# Designing a minibinder for a PEP-CTERM sorting domain-containing protein

The target is a PEP-CTERM sorting domain-containing protein from the Telluria group.

Target sequence: MTNTKKFVASLTLACAALVAPGVHAADISNPASTIELTEGAGFFGRLFTGNAAGDTFADHYTFSVGAGSSIVADLFSYSGSPTDGVDITGIDLYTASGTLVGTGTAIGSDGIEQWQLTTSGLAADNYYVQVSGSLKSGTPAVYSASLAVTPVPEPATYAMMLGGLALVGALARRRKQ

Starting binder sequence: DEEIIQMLKDVVEENKDNPDPDDVFQKLLKVMQREAHKMPSLSIPKHVHVEAQKLILDYAANQ

Predicted starting complex, target first:
Amino acid sequence: MTNTKKFVASLTLACAALVAPGVHAADISNPASTIELTEGAGFFGRLFTGNAAGDTFADHYTFSVGAGSSIVADLFSYSGSPTDGVDITGIDLYTASGTLVGTGTAIGSDGIEQWQLTTSGLAADNYYVQVSGSLKSGTPAVYSASLAVTPVPEPATYAMMLGGLALVGALARRRKQ
Amino acid sequence: DEEIIQMLKDVVEENKDNPDPDDVFQKLLKVMQREAHKMPSLSIPKHVHVEAQKLILDYAANQ
Repeated sequence: MTNTKKFVASLTLACAALVAPGVHAADISNPASTIELTEGAGFFGRLFTGNAAGDTFADHYTFSVGAGSSIVADLFSYSGSPTDGVDITGIDLYTASGTLVGTGTAIGSDGIEQWQLTTSGLAADNYYVQVSGSLKSGTPAVYSASLAVTPVPEPATYAMMLGGLALVGALARRRKQ
Repeated sequence: DEEIIQMLKDVVEENKDNPDPDDVFQKLLKVMQREAHKMPSLSIPKHVHVEAQKLILDYAANQ
């Protein structure tokens, strides 16, 4: 025990002061995470703790849909104070390859940030929702969102490609009467 | 909706000794996702989101 302490005394503290200094607003974007859809209902969100004012993010939330699907994403962020919380700058839909498909809009909400993203007629693919913004202060901040995925009423492309399922659906209806 | 808000409050109370606010937030998200699936709209009203957010912000500030 006593002899092991000698090595500590000679250790340089160059690593102590240096690199850790958050000398700039950090990019604190999450790794991409998957939205779990249950019969078209998904939910996602993020809690920020231990971050700094001005830190930026572009969080990715992945999911898949069939052709002809529509989505609605509703995002909310409460802060309790105008100088705290997140400043959401966008909620956008991209294909997994990074092609922009839809952009959300702010829905003017006094004291509560609210954004809605709607897109219809989607190709069958993997997608991600990107939530972009920055932190107003170093106090805890939060956002959360619902994702609703629904088939469009007339997915003609799907009907043609899935002819067998369309035929089964027609058989299941009482239209032969 | 008061029922969903009560579920959220119950989660926070059950977790008052949990030192990890991210874990508590994930539990709140799971409650809201579960309840959204049961809704015809597949979504949760704004005031439920806001209540969950108020709860977790207060929780994080007290940890």

All structures and binding outcomes here are computed, so they are plausible guesses rather than measurements.

## The surface around target F43 and F76

Problem: Binder H37 rests against target T38, while binder H49 touches target F43, F76, S144 and A145 and hydrogen-bonds to S144. What consequence is H37D/H49L predicted to have for binding?

Solution: Predicted binding becomes weaker, so the starting design remains the incumbent, the best so far. D37 still meets target T38. L49 keeps the target's aromatic rings but loses S144 and A145. The missing hydrogen bond may matter, though either substitution could be responsible.

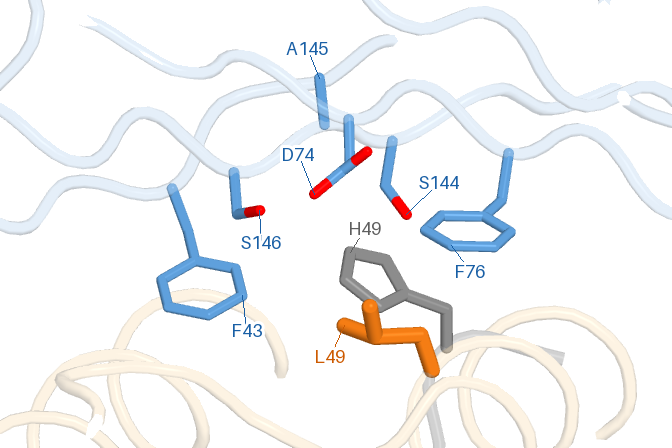
H49L near target F43, F76 and S144, with the old side chain gray, the new one orange and target residues blue. Only one of the repeated predictions is pictured each time, with dashes for its possible hydrogen bonds; the description keeps to bonds found in a majority of the models.

Problem: Binder M32, in helix 2, lies against target F43. Does the M32Q mutant gain or lose predicted affinity?

Solution: Neither; predicted affinity is roughly conserved, and the incumbent stays. Glutamine also reaches target F43, suggesting that its similar length suffices.

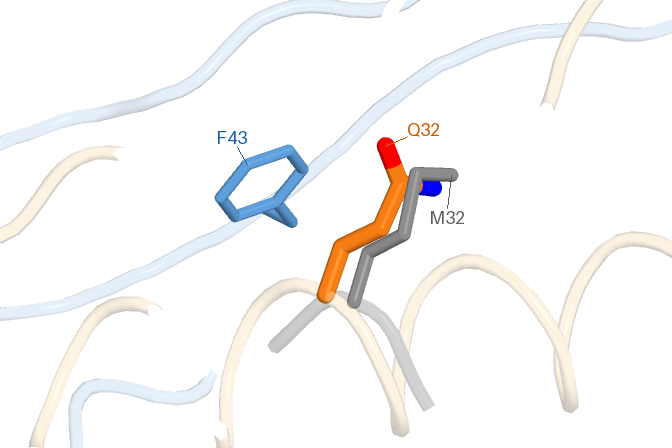
M32Q beside target F43.

Problem: In helix 3, binder I44 touches target F43, and binder V50 touches target Y78 and I112. How does modelled binding shift, if at all, with I44L/V50Y?

Solution: It hardly shifts in the model, and neither substitution is kept. L44 retains target F43, while Y50 meets target F76 and Y78. Binder positions 46 and 50 both lose target I112, perhaps offsetting the new aromatic contact.

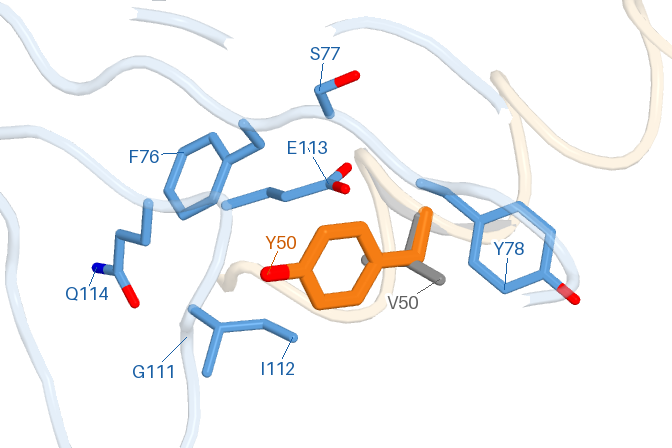
V50Y among target F76, Y78 and I112.

Problem: Binder H49 combines aromatic packing with a hydrogen bond to target S144. What does H49L alone do to predicted binding?

Solution: Predicted binding weakens, and histidine stays. Leucine again touches only target F43 and F76. It cannot bond to the serine hydroxyl, so this position probably needs a polar group despite its greasy neighbours.

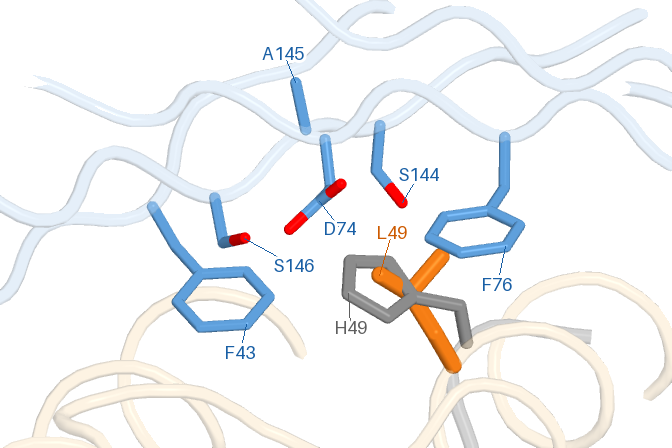
H49L facing target F43, F76, S144 and A145.

## The surface around target Y78 and V142

Problem: Binder Q53 hydrogen-bonds to target S144 and the backbone of target F76 and Y78. Binder L57 nestles among target Y78, P140, A141 and V142. Is Q53F/L57E expected to gain or lose affinity?

Solution: It loses a great deal of predicted affinity and is discarded. F53 contacts the target from F76 to Y78 and V142 to S144 but forms no hydrogen bonds, while E57 retains only target V142. Both losses could contribute.

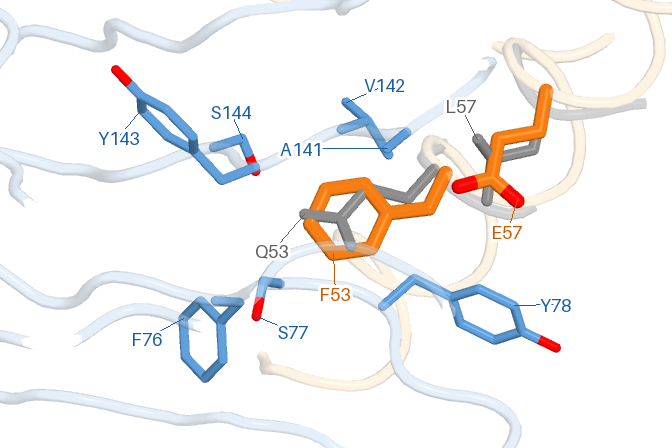
Q53F/L57E near target F76, Y78, V142 and S144.

Problem: Binder L57 spans the gap between target Y78 and the P140 to V142 stretch. How does computed binding shift with L57F?

Solution: Computed binding shifts sharply downward, so leucine stays. Phenylalanine touches only target P140. Its rigid ring probably fits this space poorly, even though it is hydrophobic like leucine.

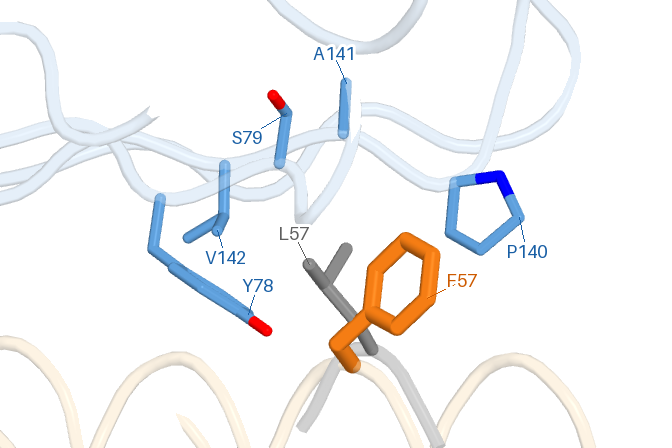
L57F beside target Y78, P140 and V142.

Problem: The amide of binder Q53 links target S144 with the target backbone at F76 and Y78. What consequence does Q53R have in the model?

Solution: Modelled binding becomes much weaker, and the mutant is dropped. Arginine packs in the same area but trades those hydrogen bonds for a bond to the backbone of target S77. Glutamine both donates and accepts hydrogen bonds, so the longer, donor-only arginine likely cannot reproduce its network.

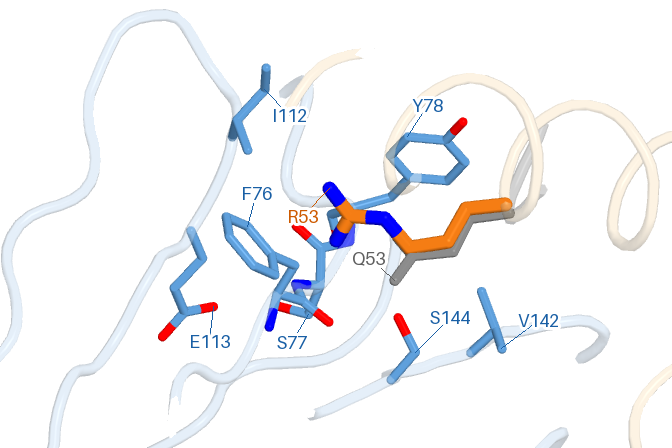
Q53R among target F76, S77, Y78 and S144.

## The rims near target L47, T38 and P140

Problem: Binder P21 leans on target L47, and binder L57 on target Y78 and P140 to V142. Does P21L/L57E gain or lose predicted affinity against the incumbent?

Solution: It loses predicted affinity and is set aside. L21 only grazes target L47 and T49, E57 keeps just target V142, and binder Q53 loses its packing against target Y78. Looser packing is a plausible cause, but the substitutions cannot be judged separately.

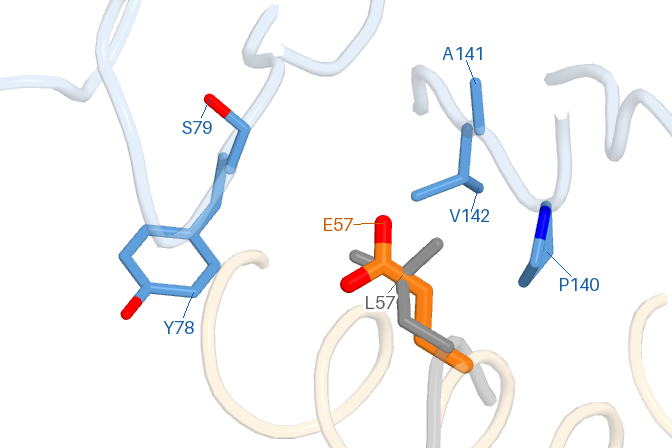
L57E near target Y78, P140 and V142.

Problem: Binder F25 covers target G45, R46, L47 and V142, while binder H37 touches target T38. Does predicted binding shift with F25P/H37R?

Solution: Predicted binding shifts far downward, leaving the incumbent in place. R37 gains a salt bridge to target E36 and a hydrogen bond to target T38, but P25 reaches only target L47, and binder Q33 loses its bond to the target E36 backbone. Proline removes a broad ring and may distort helix 2, although its effect is not isolated.

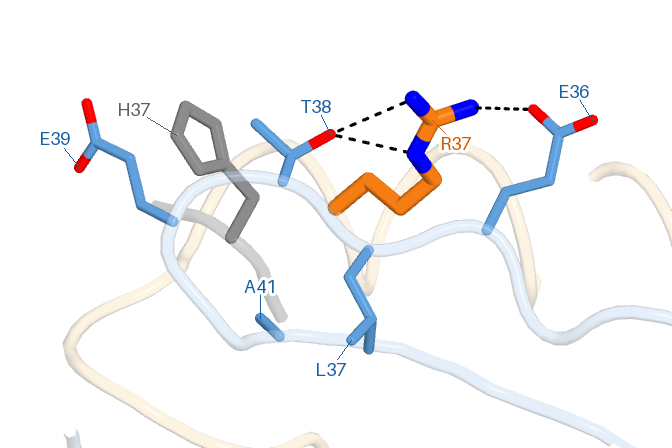
H37R beside target E36 and T38.

Problem: Binder A60, near the end of helix 3, touches target P140. What effect is A60S expected to have?

Solution: Essentially none; predicted binding is about the same, and alanine stays. Serine keeps the contact, presumably because it is similarly small.

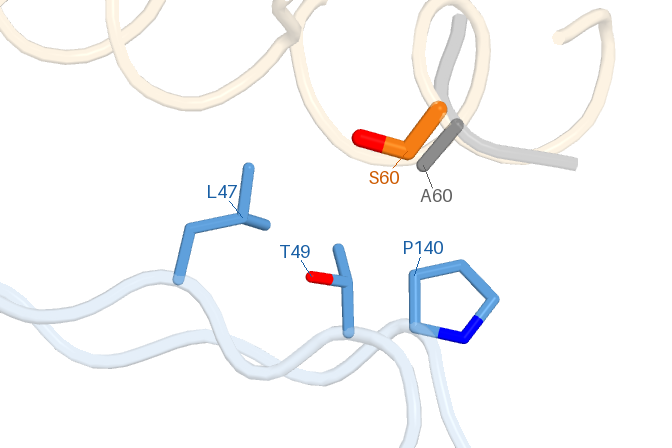
A60S near target L47, T49 and P140.

## The central strands and adjoining loops

Problem: Binder H49 sits against target F43, F76 and A145 while bonding to target S144. Does H49N gain or lose computed affinity?

Solution: It gains computed affinity and becomes the incumbent. Asparagine preserves both aromatic contacts and the bond to target S144 that leucine lacks. The backbone of binder I44 also gains a hydrogen bond to target S146, perhaps because the smaller side chain lets the helix settle differently.

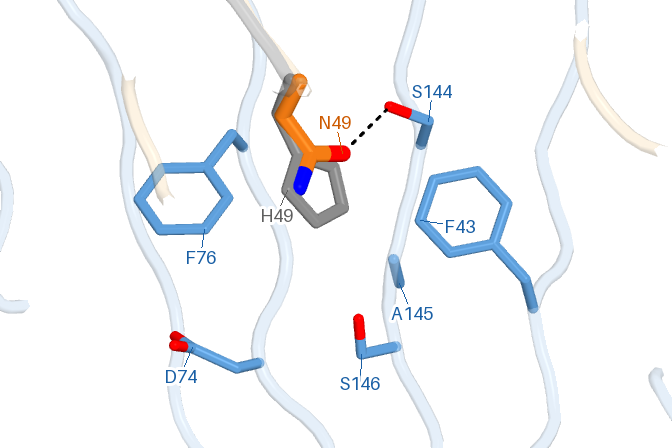
H49N facing target F43, F76, S144 and S146.

Problem: Binder L8, in helix 1, has no consistent target contact, while binder N49 meets target F43, F76 and S144. How does modelled binding shift, if at all, with L8F/N49H?

Solution: Modelled binding shifts downward, so the incumbent keeps L8 and N49. F8 makes no lasting contact either, and H49 recovers its earlier partners. Undoing the asparagine gain could explain the drop, though an indirect effect of F8 remains possible.

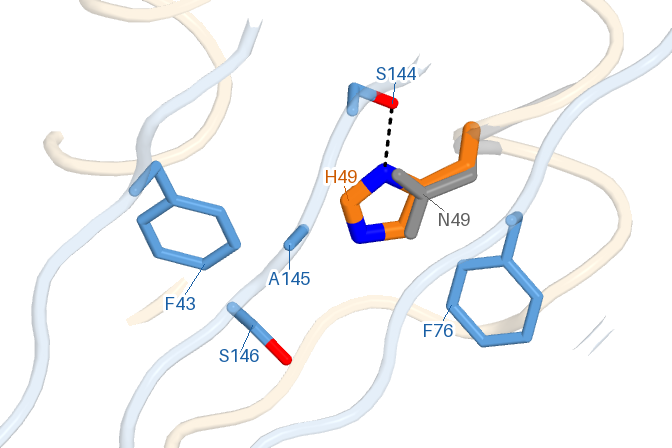
N49H near target F43, F76, S144 and A145.

Problem: Binder A36, in helix 2, just brushes target A41. What consequence does A36H have for predicted binding?

Solution: Predicted binding becomes much weaker, and alanine stays. Histidine reaches target A41, S146 and L147 and hydrogen-bonds to the backbone of target G42. These added contacts do not explain the loss; crowding or the cost of burying a polar ring might.

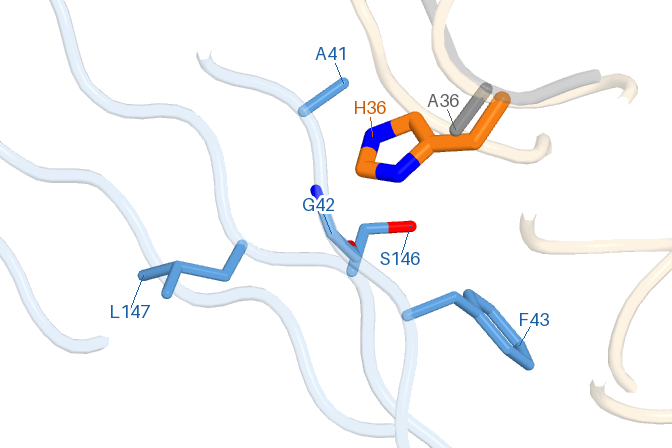
A36H among target A41, G42, S146 and L147.

Problem: Binder F25 lies across target G45 to L47 and V142, and binder Q53 bonds to target F76, Y78 and S144. Is F25I/Q53A predicted to gain or lose affinity?

Solution: It loses heavily in predicted affinity and is discarded. The binder cannot be placed reliably, so its new contacts are unknown. Removing the ring and the amide together plausibly takes away important anchors, but their shares are unresolved.

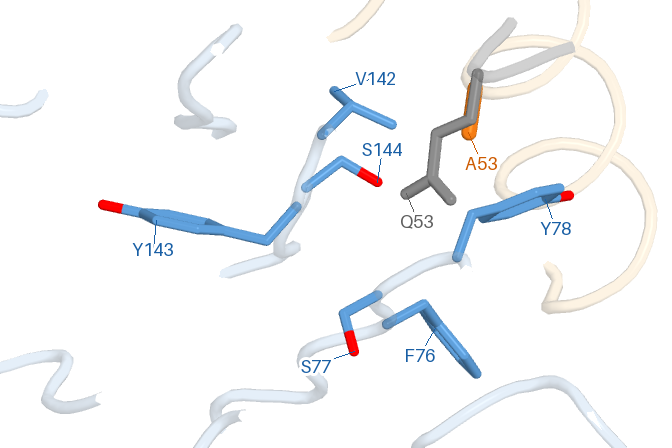
Q53A with target F76, Y78, V142 and S144.

Problem: Binder P45, in helix 3, has no persistent target contact, and binder N49 touches target F43 and F76 and bonds to target S144. How does computed binding respond to P45I/N49H?

Solution: Computed binding shifts upward, and this mutant becomes the incumbent. I45 packs against target F76, while H49 hydrogen-bonds to both target S144 and S146. Because histidine is the original residue, P45I alone accounts for the gain over the starting design. Isoleucine probably helps by covering the target's ring, and replacing proline may also ease the helix geometry.

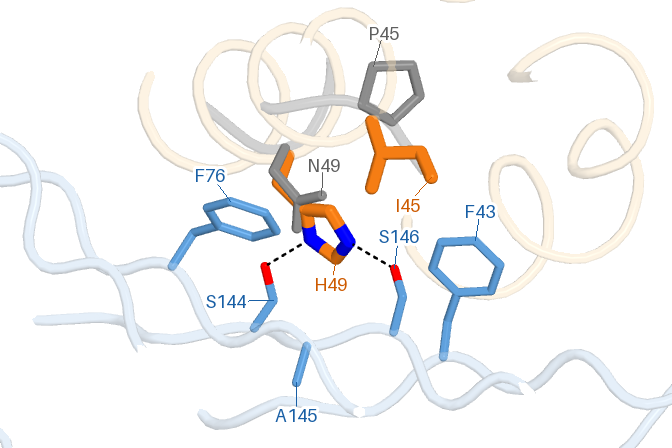
P45I/N49H beside target F43, F76, S144 and S146.

Problem: Binder L57 still contacts target Y78, P140, A141 and V142. Does L57R gain or lose predicted affinity against the incumbent?

Solution: Neither; predicted affinity is about conserved, and leucine stays. Arginine touches target S79 and V142 and bonds to the S79 backbone, while binder A61 picks up target P140. Its flexible stem and polar tip may compensate for lost packing in a way phenylalanine cannot.

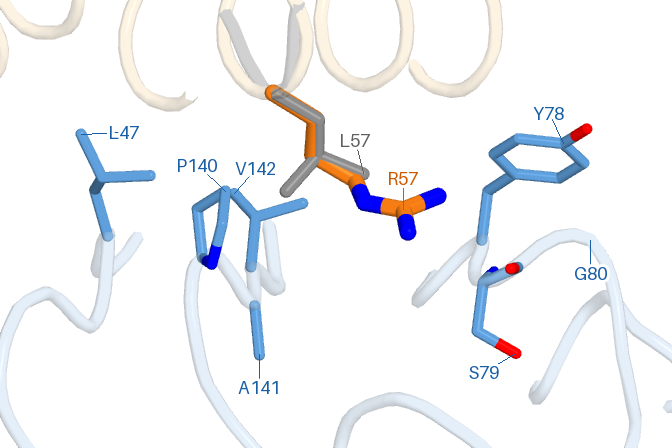
L57R near target S79, P140 and V142.

## The whole interface

The best design is the P45I/N49H mutant, which differs from the start only by P45I. It is predicted to bind far better than the start, with a confidently modelled interface.

Final binder sequence: DEEIIQMLKDVVEENKDNPDPDDVFQKLLKVMQREAHKMPSLSIIKHVHVEAQKLILDYAANQ

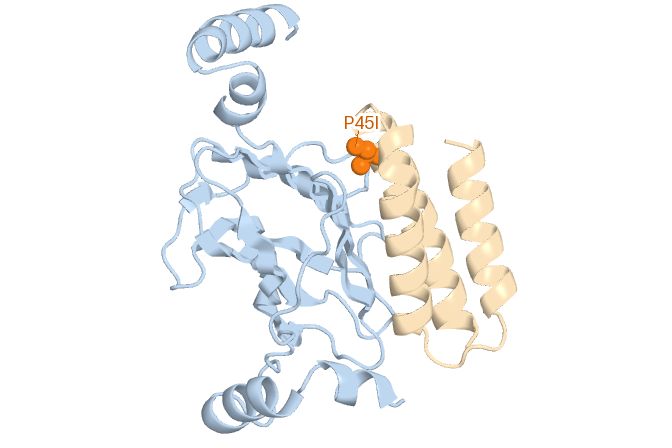
The final complex, with the target pale blue, the binder pale orange and the P45I side chain as orange spheres.

The predictions favor two helices that cover the target's exposed hydrophobic residues while hydrogen-bonding to its serines and backbone. On binder helix 3, this means a hydrophobic I45 against target F76, glutamine at 53 for the target backbone and S144, and a polar residue at 49 that also bonds to target S144. Asparagine does better than histidine there alongside binder P45, but is untested with I45. Binder position 57 accepts leucine or arginine.

On binder helix 2, the predictions favor a small residue at 36 and keeping F25 over target G45 to L47, although F25 is changed only in double mutants. Binder M32Q, A60S and I44L/V50Y are tolerated without clear benefit.

The substitutions to avoid, by these predictions, are H49L, Q53R, L57F and A36H. Proline or isoleucine at binder position 25, phenylalanine or alanine at 53, and glutamate at 57 are also suspect, on the less direct evidence of paired substitutions.